The target was a putative gamma-glutamylcyclotransferase from Subdoligranulum sp. APC924/74.

Target sequence: MNNRPVFVYGTLMTGQCADNRLEGAVFAGPARLDGYALYDLGRYPGIVAQPGGTVWGELWYTDDQTVEQMDLYEEEGSLYRRSPVRVLCGGTLREAEAYVYLHEVQGEPWTERWHAR

Starting antibody Fv, with heavy chain (HC) and light chain (LC) each numbered sequentially: VH: DVQLQESGPSLVKPSQTLSLTCSVTGDSITKRQWSWIRKFPGNRLEYMGYVSRDGNTYYNPSLKSRISITRDTSKNQYYLDLNSVTTEDTATYYCANRAGIYWGQGTLVTVSA VL: DIVLTQSPATLSVTPGNSVSLSCRASQSIKDYLHWYQQKSHESPRLLIKFASRLMSGIPSRFSGSGSGTDFTLSINSVETEDFGMYFCQQTKNNLWTFGGGTKLEIK

Structure prediction before any mutation:
């Protein structure tokens, strides 16, 4: 049952190195998360809460088993925290979960969709 | 299925280096962060440190630069070296992913003359 | 260092009864408190993340509560497989620490 909405902004997005982890999920569309800023951390990105920030990503509907596997992939609890967010998708504000980075960030936030270098 | 196994000596003499290996199967060690934890006699747990996905390390300050955590991605193993051990380093040593989901079964290391 | 104090050190219980285990932090750790079970000759098993989030595969008789400095692990209707050690762990700062543990034993 695909009743778990997740917002992805990094390696899990369509065309990125870990996008196969969302096989079987339902793509809802491109999405925007406000109130967060995206940072490039080298091999992967992270988002942190930031008033006025914007993160570009994707909204997917998935299931409990996939979220459990994403938690393992994201090292949930140590590297990221799966947190409730609201994202704009197709002109509608949608409830979702996103992986928020737990460590300090450096540099300038990205202002566009993340891509691996 | 991800599995971890500690290996190394069960007895180390004071002032020597305690060296342990964690062998990981079922996933590449570059995909996770990996920790060493020890349990002293009397059931006190101590988080010793970890190695990140990128190979960076963090160490518990109480180990005062005696500790080194390294990895060999070609063997899918990571390692603990603890220098200049004393009898107070006697403990059961565990390897685990940093999120605490996958653990080895633990290996008792006794430091004794 | 953030010190976690668990009480009681030992808790004797008859199967079928309910228990609560306490973990107190020396300073606020928000909800960055996690609970592990460790049975004899086994590795620790993560039961609860972030004070109250029950891990997949853990029986619903386990629950967690608290925030800030005071945290509780509750086991409703203790079963024989529940006996063993229980540890709390904080991850609020980069120096992760464990509580001293509570031994849950048969009365």
């Amino acid at each position: 049952m695909n009743n778990r909405p997740v917002f992805v902004y990094g390696t899990l997005m369509t065309g990125q190195c870990a996008d196969n982890r969302l096989e079987g999920a339902v793509f809802a569309g491109p999405a925007r998360l406000d109130g967060y800023a995206l940072y490039d951390l080298g091999r992967y990105p992270g988002i942190v809460a930031q008033p006025g920030g914007t993160v570009w990503g994707e909204l997917w509907y998935t299931d409990d088993q996939t979220v459990e596997q994403m938690d393992l992939y994201e090292e949930e609890g140590s590297l990221y925290r799966r947190s409730p967010v609201r994202v704009l998708c197709g002109g509608t504000l949608r409830e979702a979960e996103a992986y928020v980075y737990l460590h300090e960030v450096q540099g300038e936030p990205w202002t566009e969709r993340w891509h691996a270098r | 299925d991800v599995q971890l196994q500690e290996s190394g000596p069960s007895l180390v003499k004071p002032s020597q280096t305690l060296s342990l290996t964690c062998s990981v199967t079922g996933d590449s060690i570059t995909k996770r962060q990996w920790s060493w934890i020890r349990k002293f006699p009397g059931n006190r747990l101590e988080y010793m440190g970890y190695v990140s996905r990128d190979g960076n390390t963090y160490y518990n300050p109480s180990l005062k630069s005696r500790i080194s955590i390294t990895r060999d991605t070609s063997k899918n193993q990571y390692y603990l070296d603890l220098n200049s051990v004393t009898t107070e380093d006697t403990a059961t040593y565990y390897c685990a992913n940093r999120a605490g989901i996958y653990w080895g079964q633990g290996t008792l290391v006794t430091v004794s003359a | 260092d953030i010190v976690l104090t668990q009480s009681p050190a030992t808790l004797s219980v008859t199967p079928g009864n309910s228990v609560s285990l306490s973990c107190r932090a020396s300073q606020s750790i928000k909800d960055y408190l996690h609970w592990y079970q460790q049975k004899s000759h086994e590795s620790p098993r993560l039961l609860i993340k972030f004070a109250s989030r029950l891990m997949s595969g853990i029986p619903s008789r386990f629950s967690g509560s608290g925030s800030g400095t005071d945290f509780t692990l509750s086991i409703n209707s203790v079963e024989t497989e529940d006996f063993g050690m229980y540890f709390c762990q904080q991850t609020k700062n980069n120096l992760w620490t464990f509580g001293g543990g509570t031994k849950l034993e048969i009365k």

All structures and outcomes described here were computed, and none was measured experimentally.

The first design introduced HC A99P in CDR-H3, where alanine lay against target loop residue E75. It was expected to be a much weaker binder than the starting antibody, which remained the current lead. No reliable complex emerged. Proline lacks an amide hydrogen and restricts the backbone, either of which may have disturbed the fit around E75.

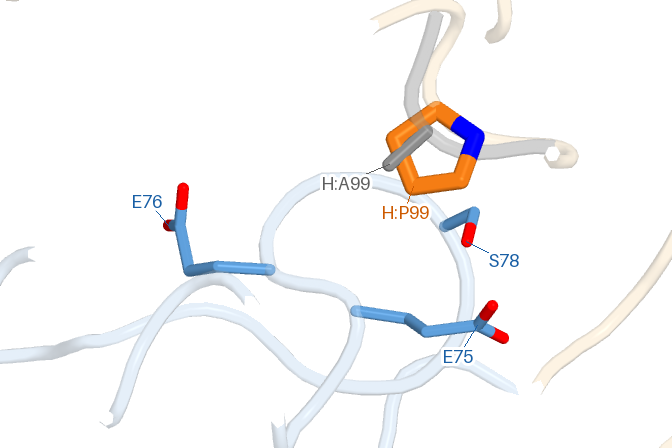
HC A99P near target E75, E76 and S78, with the old side chain gray, the new one orange and target residues blue. Dashes in these pictures mark polar contacts in a single prediction; some don't hold up in repeat predictions, and the text doesn't count them.

LC F50L replaced a CDR-L2 phenylalanine resting on target G77 and R81. This was predicted to diminish binding sharply, and the antibody could not be placed with confidence. A flat ring can cover a glycine and stack against an arginine, which branched leucine probably did less well.

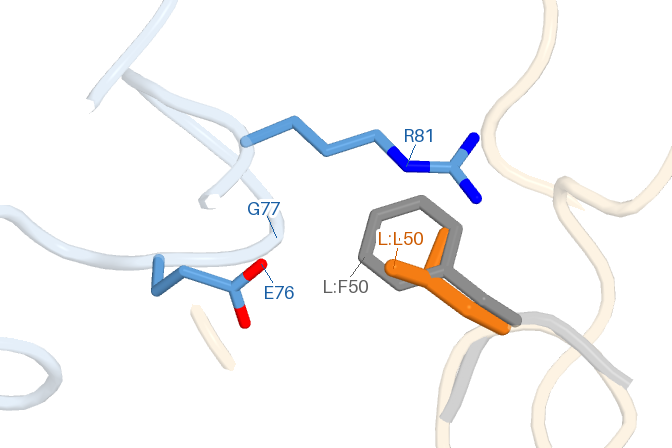
LC F50L overlaid on the earlier pose, with target E76, G77 and R81.

The next design combined LC F50N with HC N97H and R98T in CDR-H3. Besides the F50 contacts, these positions had provided a glancing touch from N97 to target E75, and packing on S78 and a hydrogen bond to H103 from R98. A much weaker binder was expected, and the binding mode was uncertain. Losing the ring was again a plausible cause, although the three effects could not be separated.

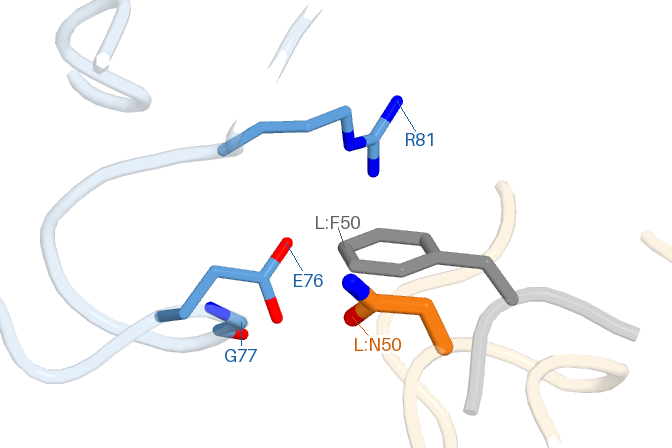
LC F50N beside target E76, G77 and R81.

In CDR-H2, HC R53Y removed an arginine that packed against target Y44 and L79 and hydrogen-bonded to the Y73 backbone. The substitution was predicted to diminish binding greatly. With no dependable pose, the reason was unclear, though tyrosine's rigid, hydroxyl-tipped ring may have fitted poorly in these surroundings.

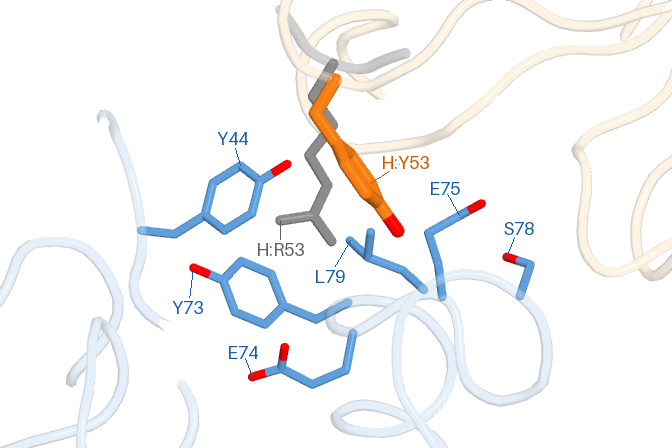
HC R53Y overlaid on the earlier pose, with target Y44, Y73, E75 and L79.

LC D31S altered the CDR-L1 aspartate that formed a salt bridge with R81 on a target strand. This design, too, was expected to be a far weaker binder and lacked a convincing pose. Serine is short and neutral, so the lost charge pairing was the likely cause.

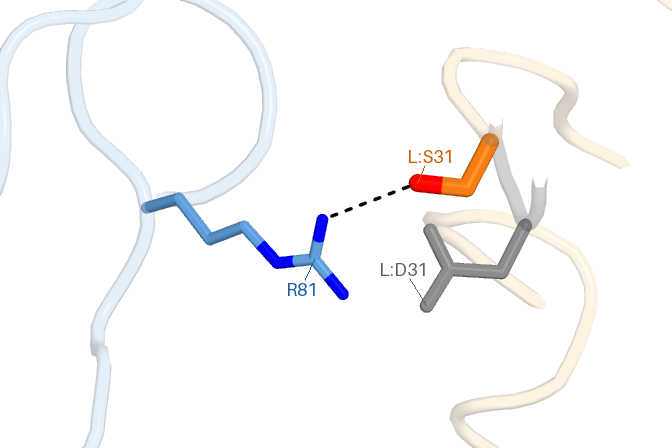
LC D31S opposite target R81.

HC Q33E changed a CDR-H1 glutamine that engaged target E75 through a backbone hydrogen bond. It was predicted to boost binding greatly, and the design became the current lead. The glutamate hydrogen-bonded to target H103, and LC S56 gained packing against E68. Meanwhile HC K31 escaped the like charge of target R21, while HC R32 and Y102 lost packing on L72. A carboxylate is a good acceptor for histidine, and this pairing probably favored a slightly different seating.

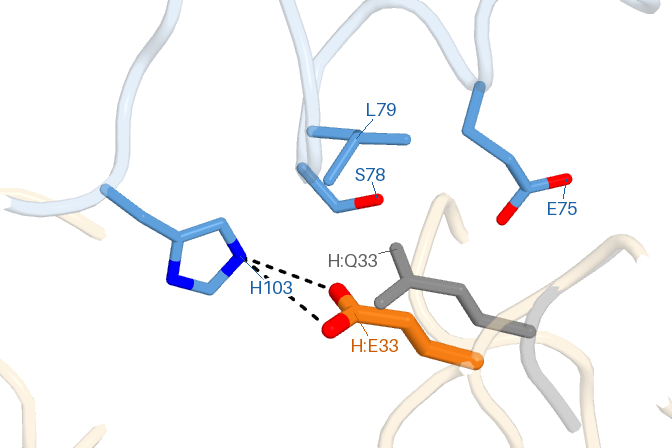
HC Q33E among target E75, S78, L79 and H103.

On that background, HC R53K was combined with LC Y32L and F50A. R53 had rested on target Y44 and L79, and F50 on G77 and R81, while Y32 in CDR-L1 only grazed R81 and L102. The combination was expected to be a much weaker binder, and no trustworthy arrangement was found. Reducing LC position 50 to a methyl group may have sufficed, but it was not tested alone.

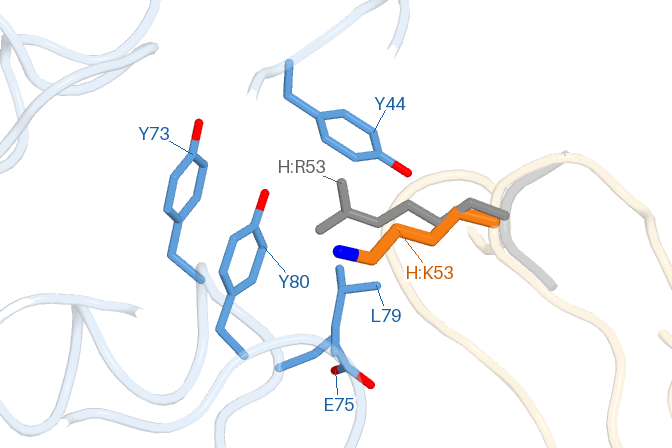
HC R53K overlaid on the earlier pose, with target Y44, Y73, E75 and L79.

Another design paired HC R98A, at an arginine packed against target S78, with LC F50W, at the ring covering G77 and R81. Together they were predicted to boost binding, and both entered the current lead. Tryptophan kept the ring's contacts, reached L102 and hydrogen-bonded to E76. Alanine merely brushed S78 and HC A99 lost packing on E75, but HC E33 gained hydrogen bonds to S78 and, through backbone atoms, to E75 and L79. The larger ring and extra room for E33 could each have contributed.

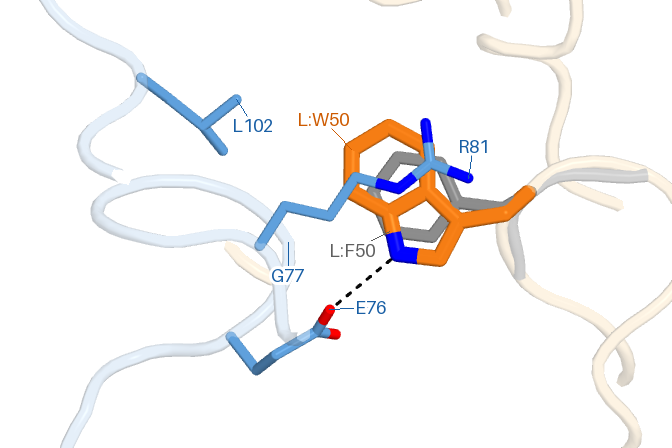
LC F50W against target E76, G77, R81 and L102.

HC D54E, HC Y102S and LC Y32G then changed three residues with marginal contacts, respectively to target Y44, to L72, and to R81 and L102. The result was expected to be a weaker binder than the current lead. Although the longer glutamate hydrogen-bonded to target Y44 and Y101, neither serine nor glycine held a contact, and packing was lost between HC I101 and L72 and between LC S56 and E68. The tyrosines may have supported neighboring residues.

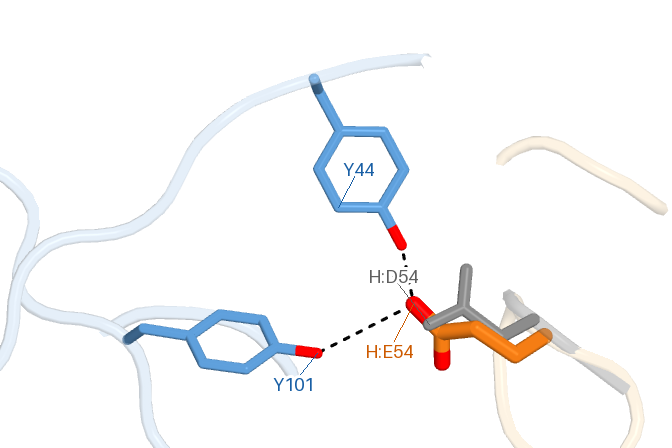
HC D54E with target Y44 and Y101.

LC L95H substituted a CDR-L3 leucine that had no persistent contact with the target. Predicted binding was essentially unchanged, and the current lead was retained. Histidine also stayed clear of the target, which probably explained the tolerance.

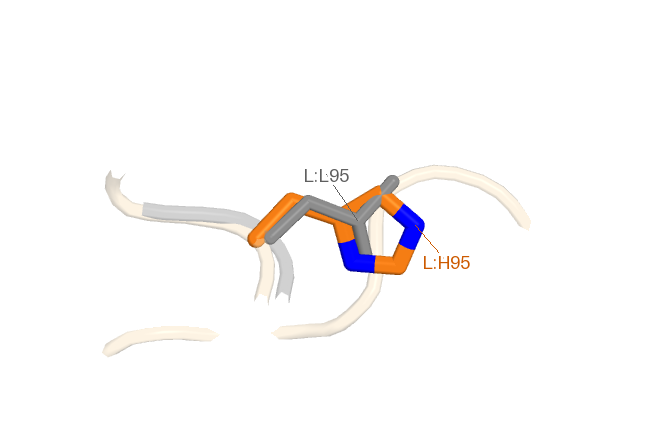
LC L95H, with no target residue near enough to be drawn.

LC D31Q and R53N neutralized two charges. D31 had paired with target R81, while R53 in CDR-L2 formed a salt bridge with E76 and a hydrogen bond to the R82 backbone, despite lying near the positive R81 and R82. The pair was predicted to diminish binding severely, leaving no well-defined complex. Forfeiting both salt bridges apparently outweighed any relief from repulsion.

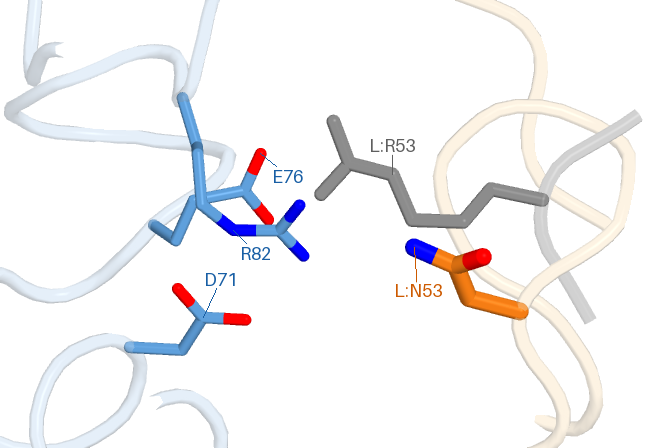
LC R53N near target D71, E76 and R82.

HC E33D and I101L were examined together. E33 linked target E75, S78, L79 and H103, and I101 in CDR-H3 lay on the helical residue L72. A far weaker binder was expected. Leucine still met L72, but aspartate kept only the bonds to E75 and S78. HC Y50 picked up a hydrogen bond to H103, and HC K31 again approached R21. Aspartate, one methylene shorter, probably could not span the loops, although leucine may have shared responsibility.

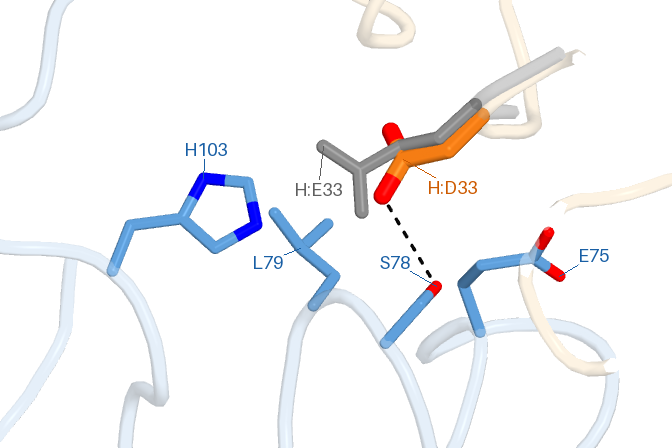
HC E33D among target E75, S78, L79 and H103.

HC I101F, at the contact with target L72, was joined by LC D31N at the R81 salt bridge and LC Y32G at the interface margin. These substitutions were predicted to diminish binding substantially. Phenylalanine covered D71 as well as L72, asparagine offered R81 only a neutral hydrogen bond, and glycine made no stable contact. HC E33 also lost its backbone-mediated bonds to E75 and L79. The added packing seemingly could not offset these polar losses.

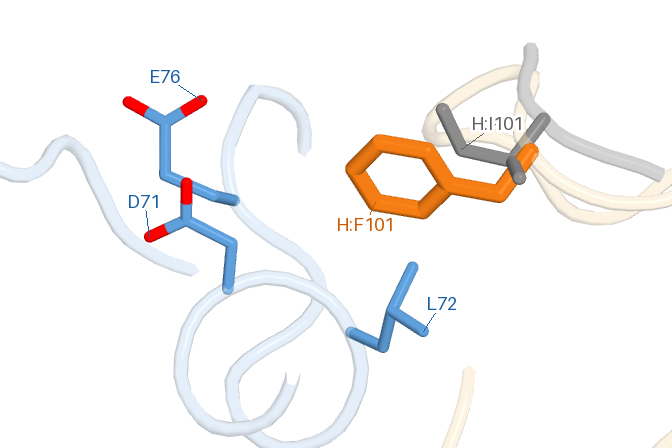
HC I101F beside target D71, L72 and E76.

HC I29P and T30I changed two CDR-H1 residues without lasting target contacts, and were accompanied by HC R53F at the arginine lying on target Y44 and L79. This design was expected to be a stronger binder and became the current lead. Proline packed on Y73, isoleucine skimmed R43 and Y73, and phenylalanine lay against R43 and Y44. Neighboring HC K31 gained packing on Y44 and Y73 and a salt bridge with E74. A reshaped CDR-H1 may have accommodated a ring at position 53 where tyrosine alone had fared badly, or the absent hydroxyl may have mattered. No single substitution could be credited.

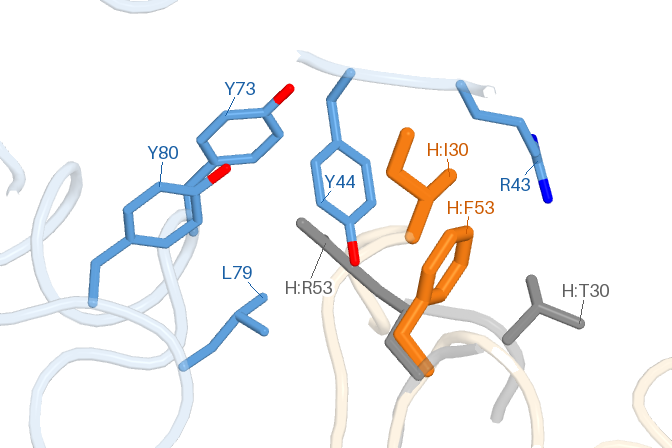
HC R53F and T30I near target R43, Y44, Y73 and L79.

HC I101L was next paired with LC W50S, altering the contact with target L72 and the tryptophan spanning E76, G77, R81 and L102. Together they were predicted to diminish binding heavily. Leucine preserved the L72 contact, whereas serine scarcely reached E76. Hydrogen bonds from LC R53 to the R82 backbone and from LC S56 to E68 also disappeared. The missing ring was the likelier cause, though leucine could not be excluded.

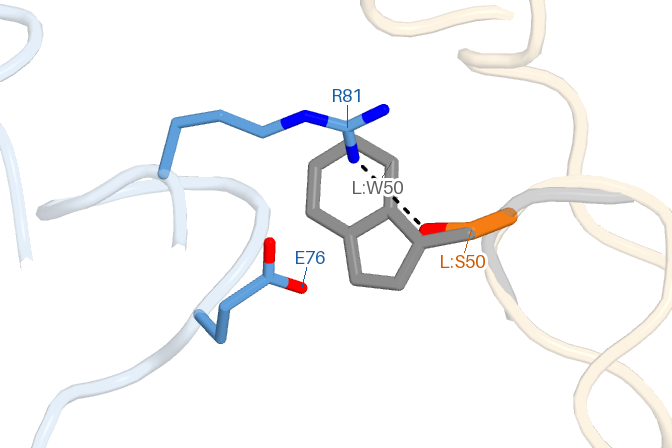
LC W50S near target E76 and R81, with the previous binder overlaid on the new pose.

HC I101V shortened the side chain on target L72, alongside HC G55D in CDR-H2 and LC A51S in CDR-L2, two positions with no sustained target contact. The design was expected to bind about as well as the current lead, which was kept. Valine still packed on L72, and the other two residues stayed off the target, although HC E33 lost packing on H103. A small β-branched side chain therefore seemed sufficient at position 101.

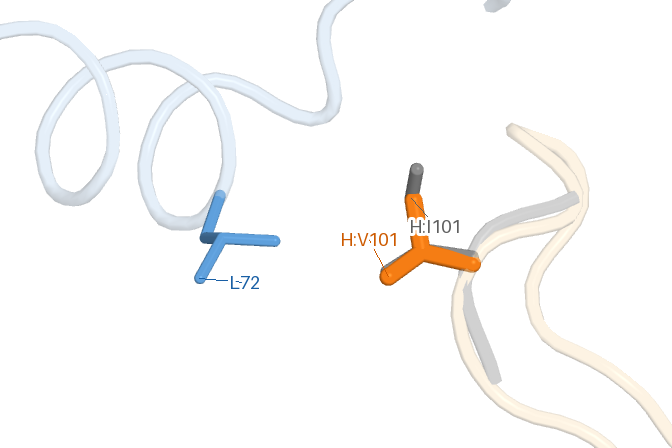
HC I101V against target L72.

The best design overall carried HC I29P, T30I, Q33E, R53F and R98A with LC F50W. It had a confidently modelled interface and was expected to be a much stronger binder than the starting antibody.

Final sequence: VH: DVQLQESGPSLVKPSQTLSLTCSVTGDSPIKREWSWIRKFPGNRLEYMGYVSFDGNTYYNPSLKSRISITRDTSKNQYYLDLNSVTTEDTATYYCANAAGIYWGQGTLVTVSA VL: DIVLTQSPATLSVTPGNSVSLSCRASQSIKDYLHWYQQKSHESPRLLIKWASRLMSGIPSRFSGSGSGTDFTLSINSVETEDFGMYFCQQTKNNLWTFGGGTKLEIK

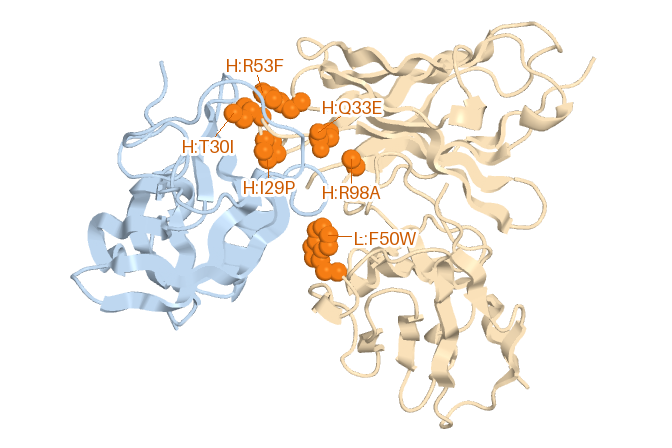
The final complex, with the target pale blue, the binder pale orange and side chains differing from the start as orange spheres.

The predictions favored a binder that gripped the target's E75–L79 loop from both chains. In the heavy chain, this meant glutamate at position 33, long enough to reach target S78, L79 and H103, with HC R32 and residues 97–99 surrounding E75. In the light chain, it meant a large aromatic at position 50, with tryptophan in the best design, over target G77 and R81. Complementary charges flanked it, LC D31 facing R81 and LC K49 and R53 facing E76. Target L72 was served by isoleucine or valine at HC 101, while the R43, Y44 and Y73 patch accepted HC P29 and F53, introduced together with I30, and HC K31 paired with E74.

The predictions disfavored proline at HC 99, tyrosine alone at HC 53, a neutral residue at LC 31 and a non-aromatic one at LC 50. Shortening HC E33, neutralizing LC R53 and removing the peripheral tyrosines also appeared unfavorable, though only in combination with other changes. Substitutions at positions that stayed clear of the target offered no predicted gain.